# Substitutions in a helical minibinder against a Chloroflexota integrase

The target is an integrase from Chloroflexota, possibly a single domain of it: MYIRWVVRRHKNAEIANTNFHDAYLVESYRDERGQPRQRTIAYLGNIRQIGDEFPTIERELFLLRADRILESLPDLTESDRQEAREALRRKVPPLTRDEVIRAFTANLTWYRQWLEQNGCPLNDDELLSIVRTTRSGLEPI

The starting design is a 71-residue minibinder: QDKAKQMKKFLKIFVKVIKEYFKDEGGENSELAKAIIEAAEKAEDALENSDDPKEIFKAVLELITIFKQYQ

Here is the predicted structure of the unmutated complex.
Amino acid sequence: MYIRWVVRRHKNAEIANTNFHDAYLVESYRDERGQPRQRTIAYLGNIRQIGDEFPTIERELFLLRADRILESLPDLTESDRQEAREALRRKVPPLTRDEVIRAFTANLTWYRQWLEQNGCPLNDDELLSIVRTTRSGLEPI
Amino acid sequence: QDKAKQMKKFLKIFVKVIKEYFKDEGGENSELAKAIIEAAEKAEDALENSDDPKEIFKAVLELITIFKQYQ
Repeated sequence: MYIRWVVRRHKNAEIANTNFHDAYLVESYRDERGQPRQRTIAYLGNIRQIGDEFPTIERELFLLRADRILESLPDLTESDRQEAREALRRKVPPLTRDEVIRAFTANLTWYRQWLEQNGCPLNDDELLSIVRTTRSGLEPI
Repeated sequence: QDKAKQMKKFLKIFVKVIKEYFKDEGGENSELAKAIIEAAEKAEDALENSDDPKEIFKAVLELITIFKQYQ
């Protein structure tokens, strides 16, 4: 089994430099006459490429959704699922630790701004206390 | 309101990513991995069950603070 990628250009001109990558789980077999054939086992989803990159959050969403589909397919062995996951990850790499930190921090900053706009401001002293307490609890050895 | 749901959805995704990252390391680097997993479980619980957006923010801040200590 292998992953077949199909690339589609976005039709909307205002979203220039955007492509969609569709992932299909495909099985090779030979028909009754020994001719090589392929069949699509499942559609695993798509991911948007903007310029030369897959956006951070969209990489993780894609991998999560694809994994749910792979787990839902009863005829796959666990070896088949793992092979498919590895093939997906070669093109759509999982987030690095630094990417997770940056994405989390950005998203948390936007959530704080939303809270302030909606009457739920966070006290800076409370936030600093949490950070200091958390760091102190990890000091050690 | 739709912004708040989307922000919480992304926070849930990143909490899950952190849990998966430390899932297999729990035994040997156990104090750090345990602290990160505990903070991630607290953040997941807040994201799923809390009606207090300050509680959610504080739980996620604690998690990312721990995670940043060992980069």

The binder rests its first and third helices on a mostly helical site. Target residues Phe104, Leu108 and Tyr111 form a hydrophobic middle, with charged Glu60, Arg97 and Glu126 around it. Nothing here has been assayed, so all structures and effects on binding are model predictions. Each round is compared with the working design, meaning the best one so far.

## Round 1: Met7→Phe and Phe22→Leu

In binder helix 1, Met7 lies against target Trp110, Tyr111 and Trp114, while Phe22 has no stable target contact. In this variant, predicted recognition of the target is about equal to that of the starting design, which stays. Phe7 keeps Trp110 and Tyr111 but loses Trp114, so the ring seems to offer no net advantage.

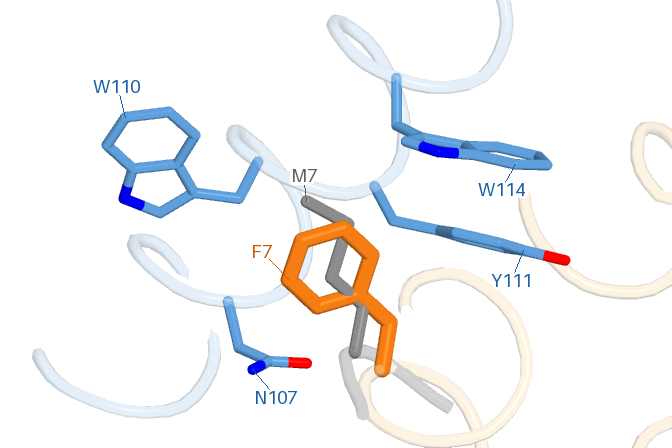
Met7→Phe beside target Asn107, Trp110, Tyr111 and Trp114, with the old side chain gray, the new one orange and target residues blue. Each close-up shows one of several predicted models, with close polar atoms joined by dashes; the description keeps to bonds found in a majority of the models.

## Round 2: Val17→Lys and Glu62→Ser

Val17 in helix 1 touches target Glu60, and Glu62 in helix 3 grazes target Ile130 and Thr134. The change is roughly neutral for predicted binding and is not kept. Lys17 forms a salt bridge with Glu60, but binder Leu61 loses some hydrophobic packing, which may cancel the benefit.

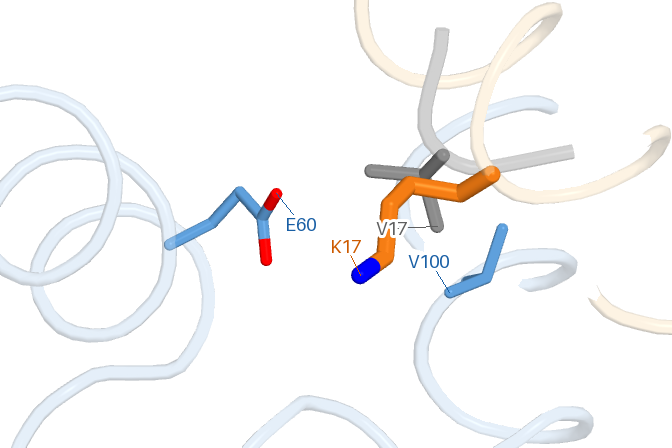
Val17→Lys with target Glu60 and Val100.

## Round 3: Leu11→Phe and Glu62→Arg

Leu11 in helix 1 sits among target Phe104, Asn107 and Tyr111, while Glu62 only brushes the target. With both substitutions applied, binding is predicted to be greatly enhanced, and this becomes the working design.

Phe11 keeps those neighbors and adds target Leu108, and Arg62 settles against target Ile130 and Pro140. The larger ring plausibly fills the hydrophobic middle better, while arginine's long chain reaches surface that glutamate hardly does. Either could account for the gain.

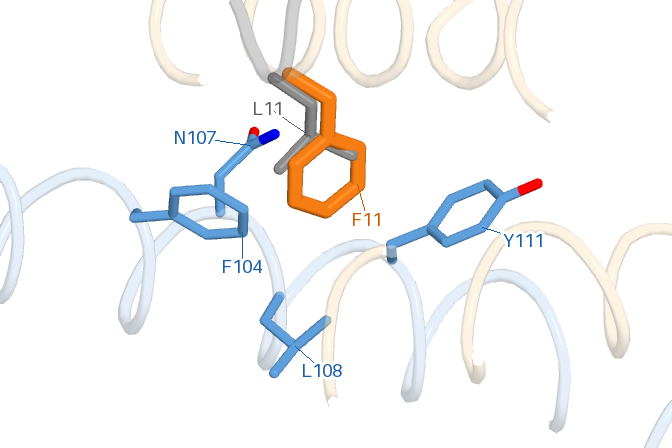
Leu11→Phe among target Phe104, Asn107, Leu108 and Tyr111.

## Round 4: Ile66→Val and Lys68→Leu

Near the end of helix 3, Ile66 touches target Thr134. Lys68 rests on target Ile101 and has a backbone hydrogen bond with target Arg97. The pair leaves a weaker predicted binder and is dropped. Val66 trades Thr134 for target Leu138, and Leu68 keeps Ile101 without the hydrogen bond. Binder Arg62 also leaves target Ile130, so several small losses may add up.

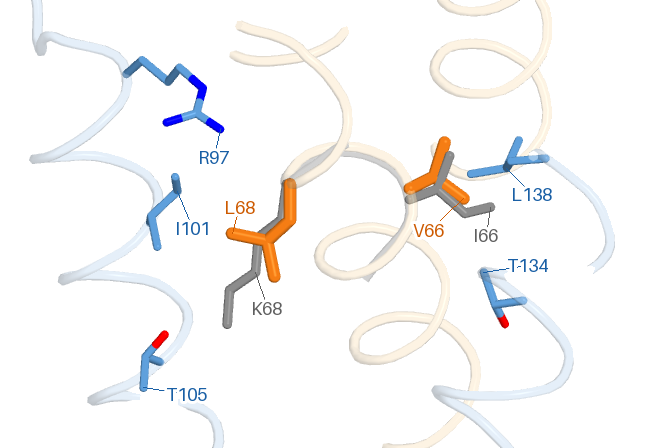
Lys68→Leu and Ile66→Val with target Arg97, Ile101, Thr134 and Leu138.

## Round 5: Val17→Met and Leu61→Phe

Val17 contacts target Glu60 and Val100, and Leu61 in helix 3 nestles among target Leu108, Leu127, Ile130 and Val131. In this variant, modelled recognition is poorer than in the working design, which stays. Met17 swaps Val100 for target Leu95, and Phe61 keeps the same partners. The ring may crowd its pocket, but the contacts give no clear explanation.

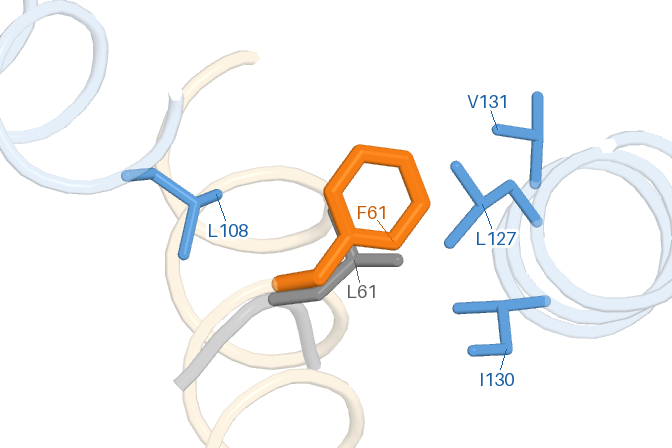
Leu61→Phe among target Leu108, Leu127, Ile130 and Val131.

## Round 6: Met7→His and Lys54→Arg

Met7 touches target Trp110, Tyr111 and Trp114 and has a backbone hydrogen bond with target Asn107. Lys54, early in helix 3, lies on target loop residues Cys120 and Leu122 and hydrogen-bonds to the backbone of Pro121 between them. The change helps predicted binding, and both substitutions carry forward.

His7 gives up Tyr111 and Trp114 but adds a side-chain hydrogen bond to Asn107, while binder Pro53 picks up both aromatics. Arg54 stays on the loop without the Pro121 bond. Pairing histidine with a polar amide is a plausible source of the gain, though it is not tested alone.

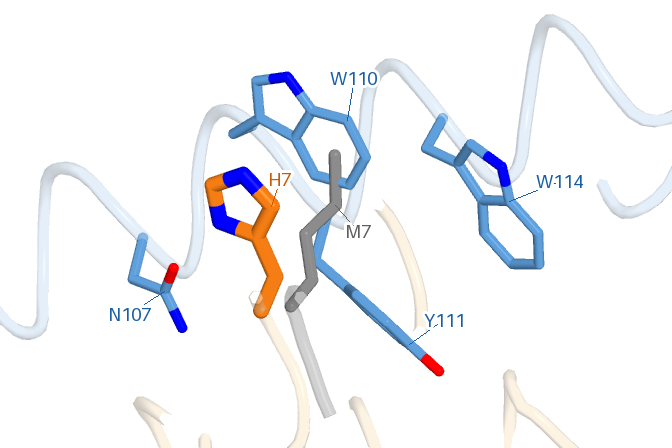
Met7→His with target Asn107, Trp110, Tyr111 and Trp114.

## Round 7: Phe14→Leu and Glu31→Lys

Phe14 in helix 1 meets target Ile57, Ala103, Phe104 and Asn107, while Glu31 in helix 2 has no regular target partner. With these applied, binding is expected to be roughly maintained, and the working design is unchanged. Leu14 loses only Asn107, suggesting that a smaller hydrophobic side chain can cover the nonpolar partners.

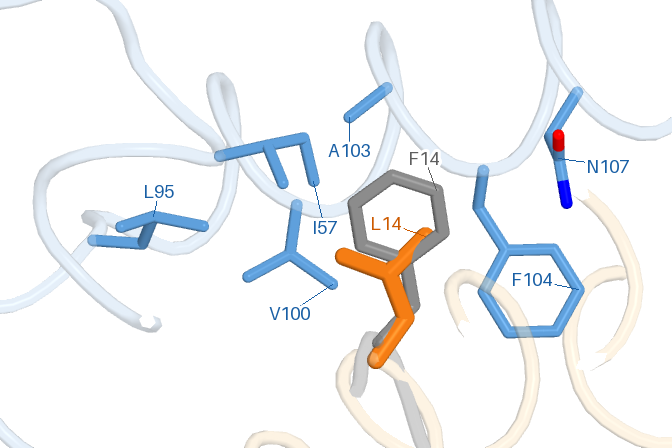
Phe14→Leu with target Ile57, Ala103, Phe104 and Asn107.

## Round 8: Val60→Ala and Thr65→Ile

In helix 3, Val60 touches target Phe104, and Thr65 touches target Val131 and Thr134. The pair leaves an about equally good predicted binder and is not adopted. Both new residues keep the same partners, so these positions appear to allow some variation in size.

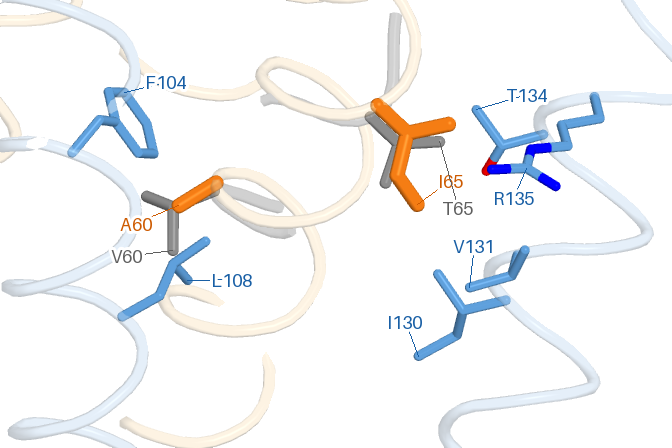
Thr65→Ile and Val60→Ala with target Phe104, Val131 and Thr134.

## Round 9: Lys8→Trp, Ile13→Arg and Tyr21→Asn

Along helix 1, Lys8 touches target Tyr111, and Ile13 touches target Glu60 and Leu61. Tyr21 leans on target Arg97 and hydrogen-bonds to the target backbone at Leu95 and Arg97. In this variant, predicted recognition is poorer than in the working design, so it is set aside.

Trp8 still meets Tyr111, Arg13 lies against target Ile57 and Leu61, and Asn21 loses the tyrosine's contacts. Both that loss and the new charge beside hydrophobic residues could contribute.

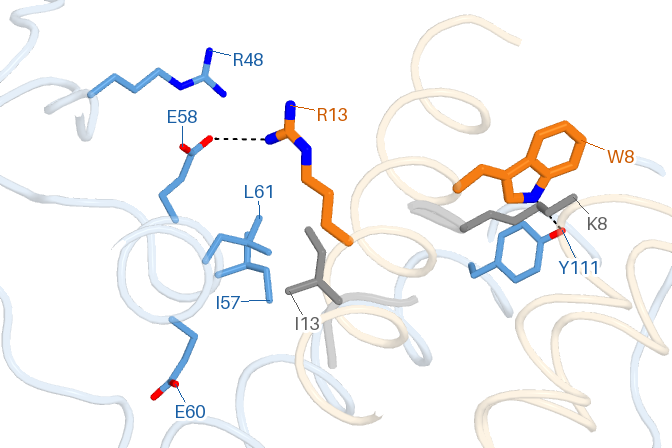
Ile13→Arg and Lys8→Trp with target Ile57, Glu60, Leu61 and Tyr111.

## Round 10: Leu32→Met and Phe67→Lys

Leu32 in helix 2 makes no lasting target contact, while Phe67 in helix 3 lies against target Arg97 and Ile101. The change severely hurts predicted binding and is discarded. The binder can no longer be placed reliably, so there are no new contacts to interpret. Lysine would remove aromatic packing and put a positive charge near Arg97, a plausible cause, although Met32 cannot be excluded.

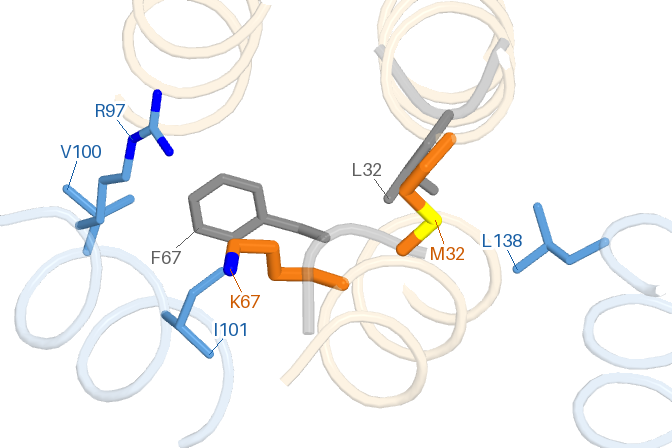
Phe67→Lys and Leu32→Met with target Arg97, Val100, Ile101 and Leu138.

## Round 11: Lys58→Arg and Ile66→Val

Lys58 in helix 3 forms a salt bridge with target Glu126 and touches target Ile130, while Ile66 rests on target Thr134. With both applied, computed binding is about maintained, and neither is kept. Arg58 preserves the charge and both contacts, while Val66 only skims Thr134. Tolerance of valine here hints that Lys68→Leu is the costlier substitution in round 4, though the backgrounds differ.

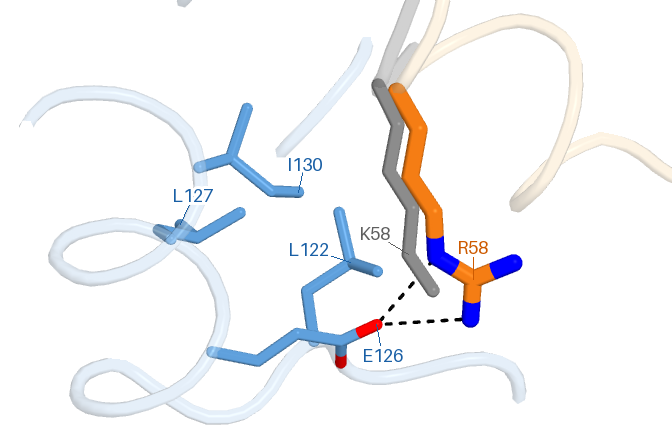
Lys58→Arg with target Leu122, Glu126, Leu127 and Ile130.

## Round 12: Ala4→Ser, Ile64→Gln and Gln71→Met

Ala4 in helix 1 touches target Trp114, Ile64 in helix 3 sits on target Ile101 and Phe104, and terminal Gln71 has no settled contact. These substitutions leave a weaker predicted binder and are dropped.

Ser4 keeps Trp114, and Met71 reaches target Arg97 and Asp98. Gln64 trades Ile101 for target Leu108 and hydrogen-bonds to target Thr105. Burying an amide in this hydrophobic patch may cost more than the bond returns, but binder Phe67 and Lys68 also lose their hold on Arg97.

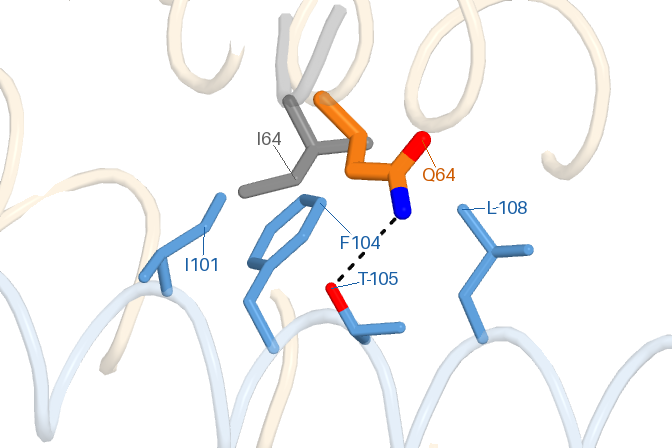
Ile64→Gln with target Ile101, Phe104, Thr105 and Leu108.

## Round 13: Lys3→Glu and Leu32→Tyr

Lys3 in helix 1 lies on target Trp110, and Leu32 has no consistent target contact. In this variant, predicted recognition roughly matches that of the working design, which is retained. Glu3 still touches Trp110 and Tyr32 finds no steady partner, suggesting that the sign of the charge at position 3 matters little.

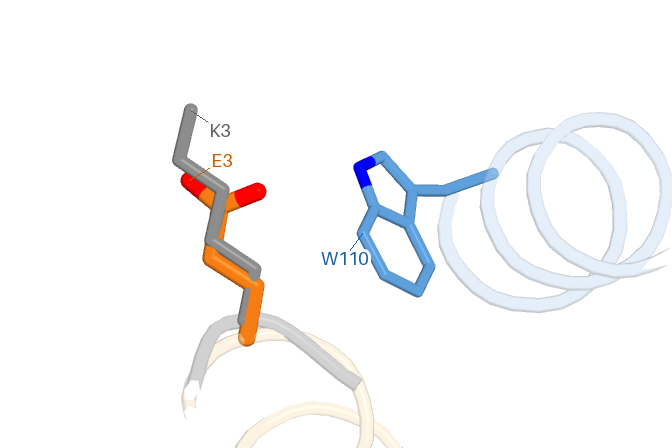
Lys3→Glu beside target Trp110.

## Round 14: Phe10→Tyr, Val17→Leu and Tyr21→Asp

In helix 1, Phe10 contacts target Ile57 and Asn107, Val17 contacts target Glu60 and Val100, and Tyr21 bonds to the target backbone at Leu95 and Arg97. The change helps modelled binding, and all three substitutions enter the working design.

Tyr10 keeps its partners, and Leu17 retains Glu60. Asp21 replaces the backbone bonds with a salt bridge to Arg97, which binder Phe22 now touches too. That charge pairing, unavailable to the asparagine of round 9, may explain the gain, but no variant isolates it.

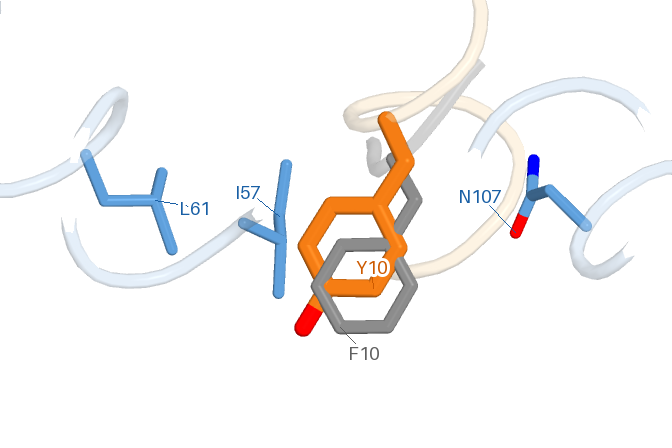
Phe10→Tyr with target Ile57, Leu61 and Asn107.

## Round 15: Ala35→Glu, Lys58→Arg and Ile64→Val

Ala35 in helix 2 grazes target Leu138, Lys58 pairs with target Glu126, and Ile64 contacts target Ile101 and Phe104. With these applied, binding is predicted to be reduced, so none is kept. Glu35 has no stable target contact, Arg58 keeps the salt bridge, and Val64 loses Ile101. The contacts do not establish which substitution is responsible.

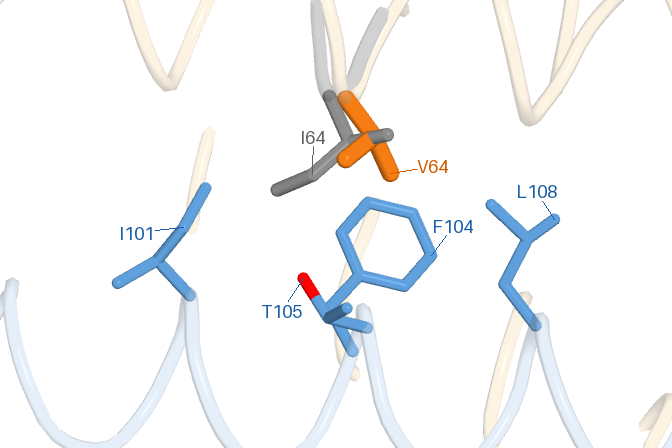
Ile64→Val with target Ile101, Phe104, Thr105 and Leu108.

## Round 16: Glu31→Lys and Ile64→Ala

Glu31 lacks a steady target partner, and Ile64 again sits on target Ile101 and Phe104. The pair leaves a binder predicted to be about equally good, and the working design stands.

Lys31 brushes target Glu139 and Pro140, and Ala64 keeps only Phe104. Losing Ile101 is therefore unlikely to explain round 15 by itself. Glu35 may be the problem there, or a new salt bridge from binder Arg54 to target Glu126 may compensate here.

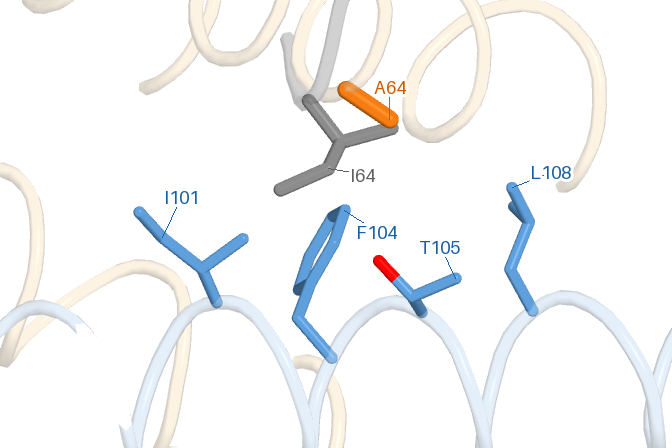
Ile64→Ala with target Ile101, Phe104, Thr105 and Leu108.

## The resulting design and what this target wants

The best design overall comes from round 14: QDKAKQHKKYFKIFVKLIKEDFKDEGGENSELAKAIIEAAEKAEDALENSDDPREIFKAVLRLITIFKQYQ

It carries Met7→His, Phe10→Tyr, Leu11→Phe, Val17→Leu, Tyr21→Asp, Lys54→Arg and Glu62→Arg. It is predicted to bind far better than the start, with a confidently modelled interface.

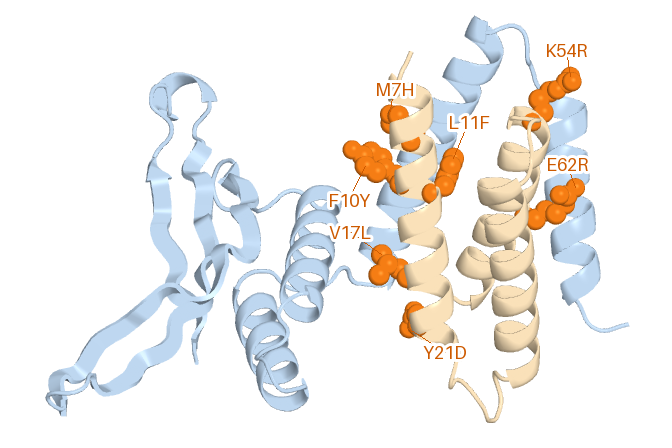
The final complex, with the target pale blue, the binder pale orange and side chains that differ from the start as orange spheres.

The predictions favor a hydrophobic center, with binder Phe11, Phe14 and Ile18 around target Phe104, binder Phe57 against target Leu108 and Tyr111, and binder Leu61 on target Ile130 and Val131. Binder Phe67 covers target Arg97, Val100 and Ile101. Smaller nonpolar residues can be tolerated at binder positions 14, 60 and, in some combinations, 64.

Around that center, the favored designs offer complementary polar groups: His7 for target Asn107, Asp21 for target Arg97 and a positive residue at 58 for target Glu126. They also carry arginines at 54 and 62. Every gain comes from combined substitutions, so individual credit remains an inference.

With the same caution, the predictions argue most strongly against lysine at binder position 67. They also disfavor the variants with arginine at 13, asparagine at 21, glutamate at 35, phenylalanine at 61, glutamine at 64 or leucine at 68.